# Nanobody replacements at the PemK interface

Target, the growth inhibitor PemK from Pseudonocardiales: MRRGELWRSPSSIRDRVVLLVTSQTLIDQGVTMLYAVEATADDPGPSLLTIPVLVAGQQHWLNIQRGLTRVYRGNLTESYGMAGPAVLEQLDALLRVALDL

Starting nanobody (VHH): QVQLQESGGGLVAAGGSLRLSCAASGNNFSIAPMGWYRQAPGKERELVASISGDGTANYADSVKGRFTISRDNAKNTVYLAMASLKPEDTAVYYCAAIALIYRDSGGRARPAKLYWGQGTQVTVSS

Here is the predicted structure of the unmutated complex.
Amino acid sequence: MRRGELWRSPSSIRDRVVLLVTSQTLIDQGVTMLYAVEATADDPGPSLLTIPVLVAGQQHWLNIQRGLTRVYRGNLTESYGMAGPAVLEQLDALLRVALDL
Amino acid sequence: QVQLQESGGGLVAAGGSLRLSCAASGNNFSIAPMGWYRQAPGKERELVASISGDGTANYADSVKGRFTISRDNAKNTVYLAMASLKPEDTAVYYCAAIALIYRDSGGRARPAKLYWGQGTQVTVSS
Repeated sequence: MRRGELWRSPSSIRDRVVLLVTSQTLIDQGVTMLYAVEATADDPGPSLLTIPVLVAGQQHWLNIQRGLTRVYRGNLTESYGMAGPAVLEQLDALLRVALDL
Repeated sequence: QVQLQESGGGLVAAGGSLRLSCAASGNNFSIAPMGWYRQAPGKERELVASISGDGTANYADSVKGRFTISRDNAKNTVYLAMASLKPEDTAVYYCAAIALIYRDSGGRARPAKLYWGQGTQVTVSS
């Protein structure tokens, strides 16, 4: 389990895909609550705070503003692997803008 | 720092076309997403088109099929081709970009900031 990995995260409301953003140090320490960004398959319209990403070959969008969430480690069911380096670079940039870091 | 400079605005008849440009300049930066906002008098600023670093474009419903956003990464420039213009498209158009700033050749931090252009007026006469 790594920062920047895409996971299936089912919920009682809907089947979600999330990209893990919790630091690798905390992930390696076995923390049960992880910060993540939801990836959705619906076209979000124009935004400077969304990032296109492929999930199992299917177009999704990460939304930093609307999709930042927490997930339980134990609720993650399937890995789709790492987001690509271009996605991760954009993610880091947009998180810094959104959180003023 | 990064500066954004818009050009290409002006007066055009309804049904006409315009092409806006936005060039980013500065030292030691790269550009991620770019977009075009517009603000008509008495209205809130709206994002009408955005383009990601990989070239994926998204549009507001009000401009789909009429506006095309594109980018030239070698020139750090984004374009907005506007066709079939309507009086409702009359607004000040602003370029926006999120840029990564490299501090120096050995710097580890890459701060990201949102930058705005000064705006360019587009007026569509009936």

The site combines a target loop (D43 to L49), the nearby strand residue P52 and a helical stretch (E89 to V97). The binder's CDR2 and framework cover the loop, CDR3 lies against the helix, and P33 of CDR1 meets target L48 and L94 between them. Numbering is sequential along each chain and follows no antibody scheme.

All structures and outcomes here are computed, with no assay behind them. Each mutant is built from and compared with the incumbent, the best design so far.

## G53L/A112P

Binder G53 in CDR2 only grazes target Q90, while A112 in CDR3 rests on target A93. Predicted binding after G53L/A112P is stronger, and this mutant becomes the incumbent.

L53 packs against target Q90, and P112 reaches target R96 and V97 as well as A93. Both cover more of the helix, and proline may also stiffen CDR3, but their contributions cannot be separated.

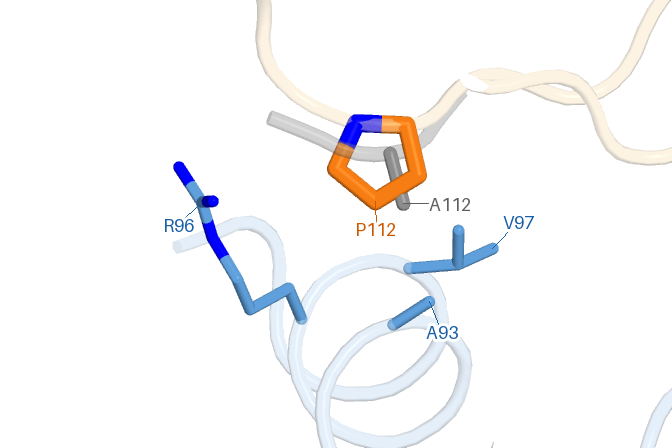
A112P beside target A93, R96 and V97, with the old side chain gray, the new one orange and target residues blue. Only one of the repeated predictions is pictured each time, with dashes for its possible hydrogen bonds; the discussion ignores those that don't recur across predictions.

## A32L/T56I

Binder A32 in CDR1 has no steady partner, and T56 in CDR2 lies against target P52. With A32L/T56I, the modelled association seems to improve, so both replacements are carried forward.

L32 brushes target Q90 and A93, and I56 stays on target P52. Isoleucine plausibly suits that nonpolar ring better than threonine does, though either replacement could supply the gain.

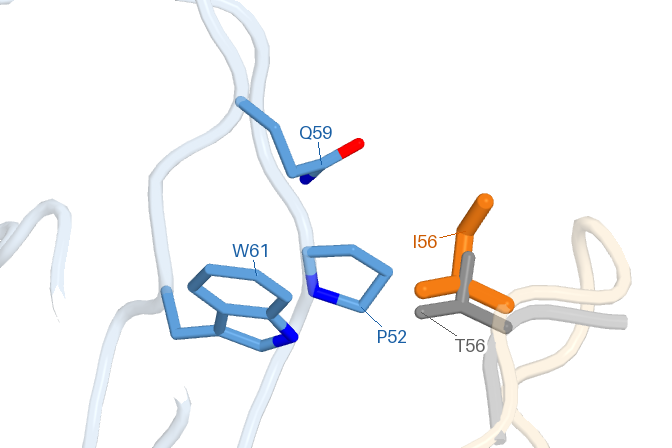
T56I with target P52, Q59 and W61.

## P33I/L100R

Binder P33 sits on target L48 and L94, and L100 in CDR3 leans on target E89. Due to P33I/L100R, the predicted interaction is severely undermined, and the incumbent stays.

I33 keeps both leucines and adds target Q90. R100 forms a salt bridge with target D92 but comes near the positive target R96. Binder L32, L53 and N58 gain contacts, while I98 loses target L48. Charge repulsion or disturbed central packing may outweigh the additions.

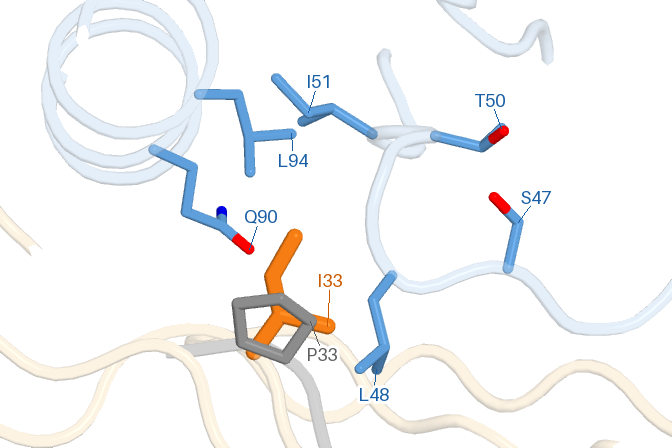
P33I among target L48, Q90 and L94.

## L53E/Y59S

Binder L53 packs against target Q90, and Y59 in CDR2 skims target G45 and P46. L53E/Y59S is predicted to weaken binding to the target and is not kept.

E53 gives up the packing and puts a negative charge near target E89, a likely source of repulsion. S59 retains the light loop contacts, although losing the tyrosine may also matter.

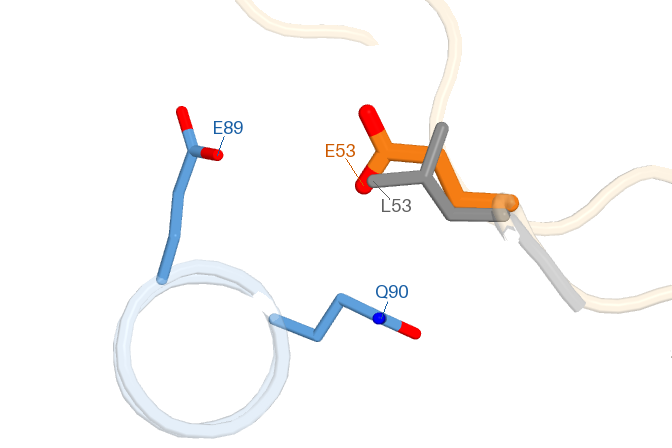
L53E beside target E89 and Q90.

## Y59Q/I98V

Binder Y59 lies at the edge of the target loop, whereas I98 in CDR3 contacts target L48, L94 and V97. Compared with the incumbent, Y59Q/I98V produces much looser predicted binding and is dropped.

V98 holds only target L94, while Q59 touches the loop as lightly as tyrosine does. Valine, one carbon smaller, probably underfills the hydrophobic patch, but its effect is not isolated.

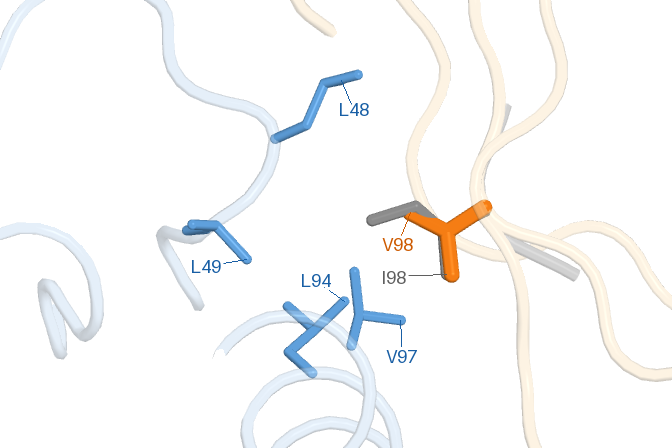
I98V with target L48, L49, L94 and V97.

## L53G/I56T

These replacements restore two starting residues, removing the leucine on target Q90 and the isoleucine on target P52. Applied to the incumbent, L53G/I56T strongly disfavors computed binding, so L53 and I56 remain.

The mutant cannot be placed reliably on the target, leaving its contacts unknown. The result suggests that at least one of these aliphatic CDR2 side chains is important.

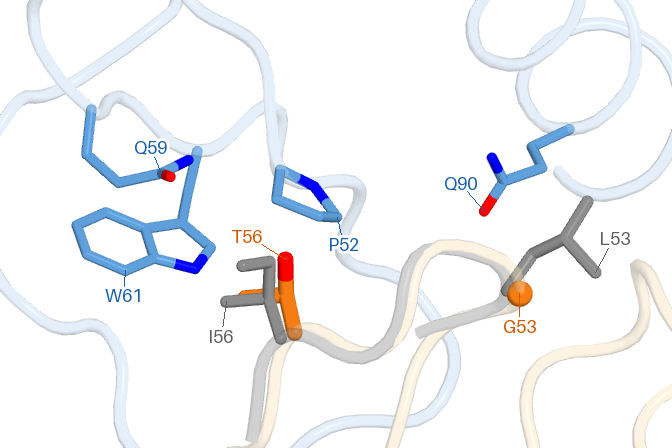
L53G/I56T laid onto the incumbent's pose, with target P52, Q59, W61 and Q90.

## L53R/P112L

Binder L53 covers target Q90, and P112 covers target A93, R96 and V97. Binding after L53R/P112L is expected to be far weaker, and the incumbent stands.

R53 keeps the Q90 contact and makes a salt bridge with target E89, but L112 has no steady partner. Binder P33, Y37 and I98 also lose target L94, L48 and V97, respectively. The new charge pair apparently cannot make up for so much lost hydrophobic packing.

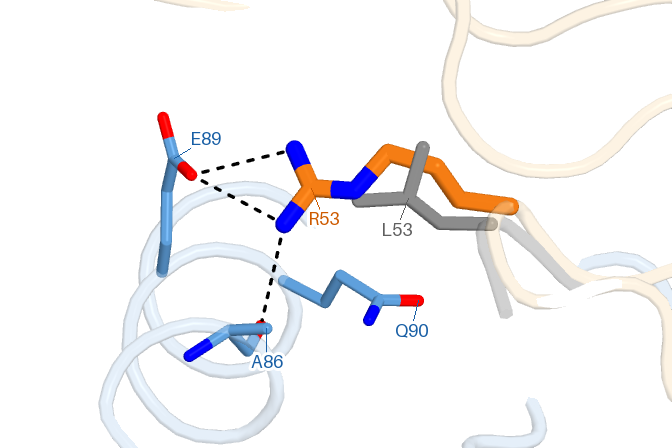
L53R near target A86, E89 and Q90.

## L53I/R110I

Binder L53 rests on target Q90, while R110 in CDR3 only just reaches target R96. With L53I/R110I, the predicted association seems to hold, and the incumbent is retained.

I53 still packs against target Q90, and I110 makes no lasting contact. The simplest reading is that either aliphatic isomer serves at 53 and that R110 contributes little here.

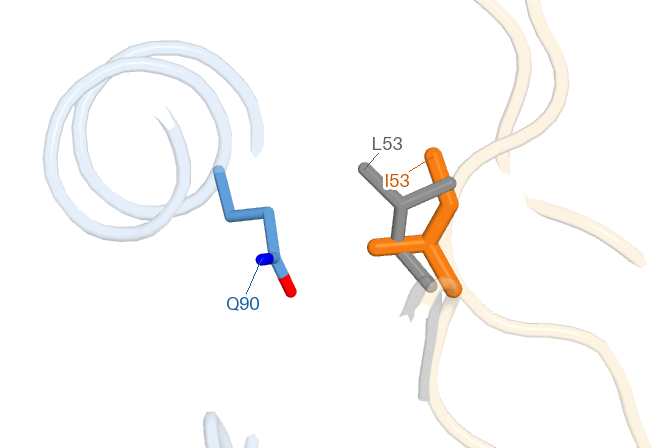
L53I beside target Q90.

## G107R/R108P

Neither G107 nor R108, both in the binder's CDR3, touches the target consistently. Under G107R/R108P, the modelled interaction is essentially undisturbed, and the pair is not adopted.

The new residues also lack steady contacts, which probably explains the tolerance. Elsewhere, binder K64 gains a salt bridge with target D43, without evident net benefit.

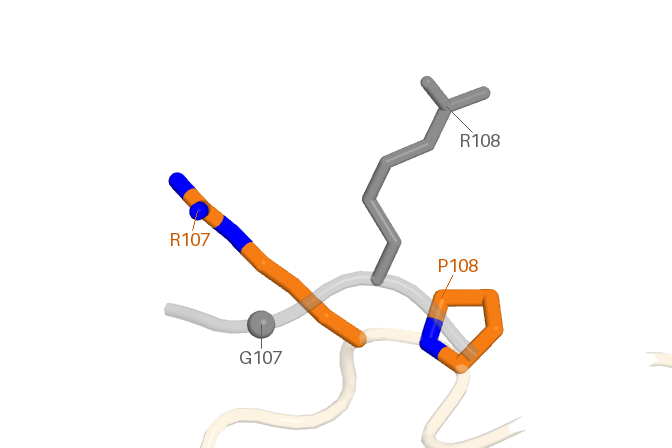
G107R/R108P with the old binder laid onto the new pose and no target residue close enough to draw.

## D54Y/L100H

Binder D54 in CDR2 grazes target A86 and Q90, and L100 packs against target E89. D54Y/L100H weakens predicted binding, so neither replacement is kept.

Y54 settles on target A86, but H100 scarcely reaches target E89, and binder Y37 loses target L48. Histidine may match the nonpolar stem of glutamate less well than leucine does, or the added tyrosine may shift the binder.

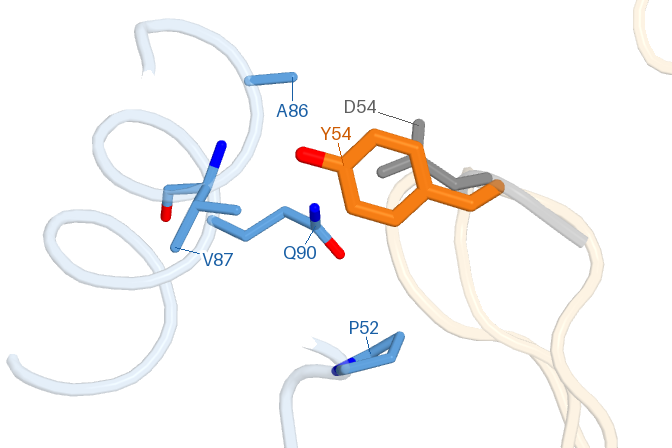
D54Y with target P52, A86, V87 and Q90.

## N58Y/P111L

Binder N58 in CDR2 hydrogen-bonds to target D43 and lies against target G45. P111 in CDR3 brushes target R96 and L101. Relative to the incumbent, N58Y/P111L produces far looser computed binding and is discarded.

No dependable pose emerges, so contacts cannot explain the result. Tyrosine may be too large for asparagine's polar niche, or removing proline may loosen CDR3.

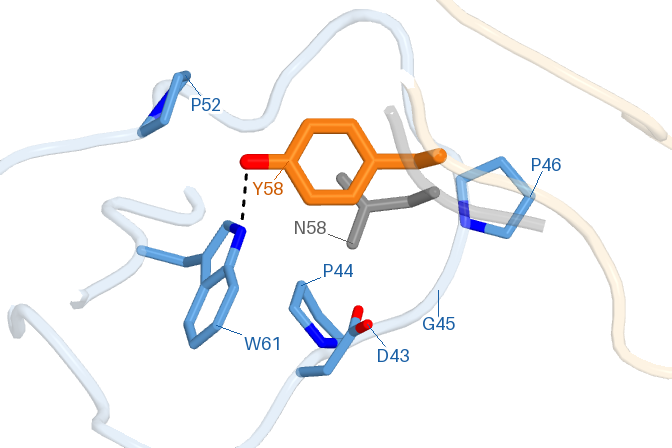
N58Y near target D43, G45, P46 and W61.

## L32W/Y59F

Binder L32 lightly touches target Q90 and A93, as Y59 does target G45 and P46. Applied to the incumbent, L32W/Y59F heavily disfavors predicted binding and is set aside.

W32 packs against target E89, Q90 and A93, F59 stays peripheral, and binder K64 pairs with target D43. However, binder P33 loses target L94, and Y37 loses target L48. The bulky indole may lever the binder off these leucines, though F59 could share responsibility.

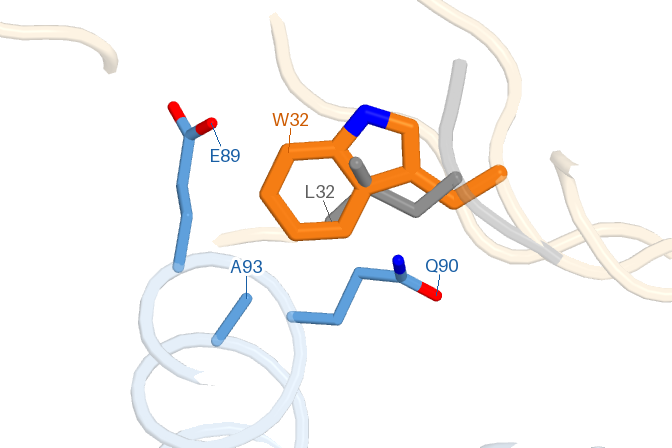
L32W beside target E89, Q90 and A93.

## P33H/P112F

Binder P33 contacts target L48 and L94, and P112 contacts target A93, R96 and V97. Due to P33H/P112F, the computed interaction is greatly undermined, and both prolines stay.

H33 trades target L94 for Q90 and a hydrogen bond to the target T50 backbone, while F112 loses target R96. Binder L32 and N58 pick up contacts, but Y37 leaves target L48. Larger rings probably fit poorly where compact prolines allow a close approach.

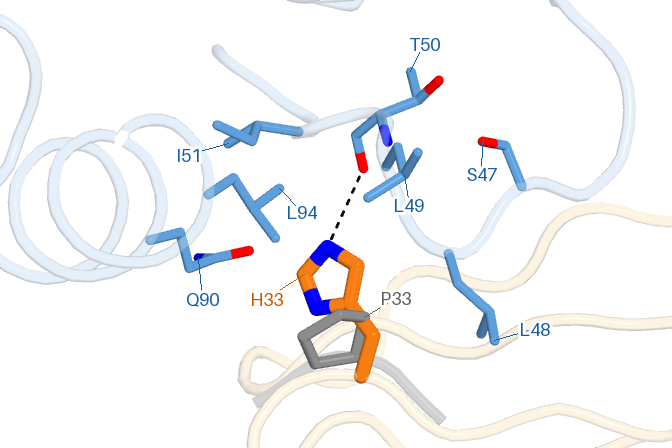
P33H among target L48, T50, Q90 and L94.

## S50K/Y59V

Binder S50 in CDR2 nestles against target P46 and S47 and hydrogen-bonds to the S47 backbone. Y59 skims the same loop. S50K/Y59V is predicted to weaken binding sharply, leaving the incumbent in place.

K50 adds target L48 and hydrogen bonds to target T50 but loses the S47 bond, and V59 grazes only target P46. Serine's small size and backbone bond may be worth more than lysine's reach, although losing Y59 confounds the comparison.

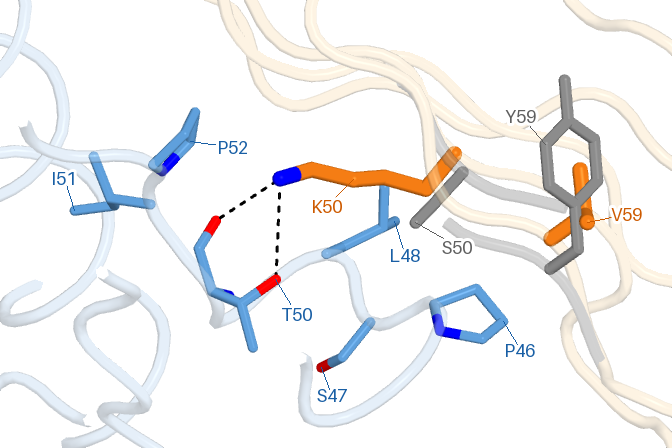
S50K/Y59V with target P46, S47, L48 and T50.

## D54Y/Y59F

Binder D54 makes glancing contact with target A86 and Q90, and Y59 with target G45 and P46. Modelled binding after D54Y/Y59F is much weaker, and the mutant is dropped.

Y54 again packs against target A86 while binder Y37 loses target L48, hinting that bulk at 54 displaces the binder. F59 keeps its faint contacts, so any cost of removing the hydroxyl is unexplained.

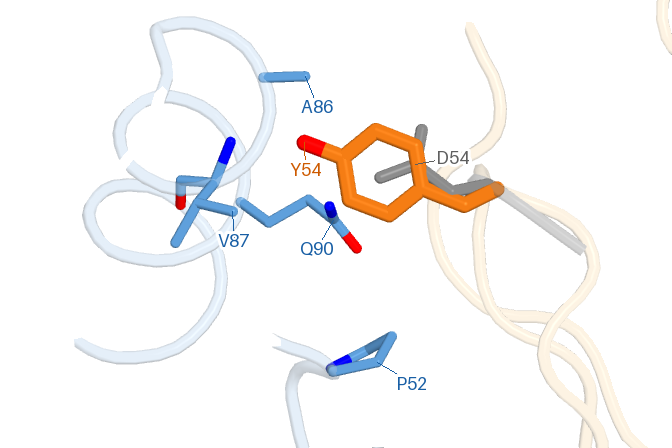
D54Y near target P52, A86, V87 and Q90.

## S30K/G107R

Binder S30 in CDR1 and G107 in CDR3 both lack steady target contacts. With S30K/G107R, the predicted association seems to improve, and the mutant becomes the incumbent.

K30 packs against target E89 and forms a salt bridge with it. R107 has no steady partner and also appears in the neutral G107R/R108P mutant, so K30 is the likelier contributor, though it is never tested alone.

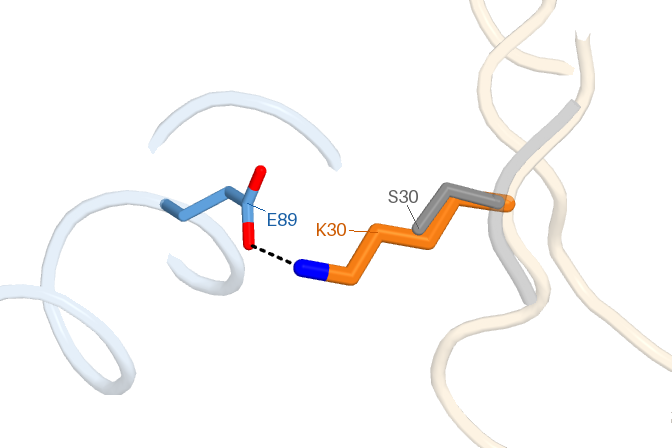
S30K beside target E89.

## S30K/A32L/G53L/T56I/G107R/A112P

The best design overall carries these replacements and is predicted to bind far better than the start, with a confidently modelled interface.

Final sequence: QVQLQESGGGLVAAGGSLRLSCAASGNNFKILPMGWYRQAPGKERELVASISLDGIANYADSVKGRFTISRDNAKNTVYLAMASLKPEDTAVYYCAAIALIYRDSGRRARPPKLYWGQGTQVTVSS

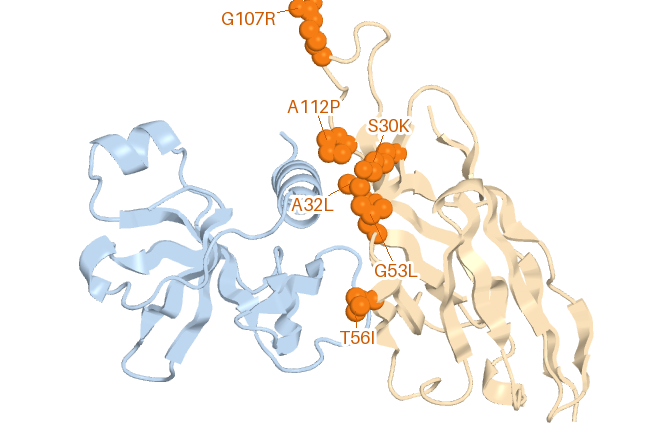
The final complex, with the target pale blue, the binder pale orange and side chains that differ from the start as orange spheres.

## What PemK wants from a binder

The predictions favor close hydrophobic packing on target L48, L94 and V97, supplied by binder P33, Y37, I98 and P112. Around this center they favor aliphatic side chains: leucine at 32 and leucine or isoleucine at 53 on target Q90, I56 on target P52, and L100 on target E89 and A93.

Along the target loop, the favored design keeps binder L47 for packing and the small polar S50 and N58 for hydrogen bonds. Binder K30 and K64 complement target E89 and D43, respectively.

The predictions argue against bulky replacements at binder 32, 33, 50, 54, 58 and 112, a shorter side chain at 98, and like charges near target E89 or R96. Binder Y59 is best retained, since every mutant replacing it fares worse despite its light contacts. These preferences are inferred from paired replacements, but one pattern recurs: new salt bridges and hydrogen bonds do not rescue predicted binding when packing on the target's leucines is lost.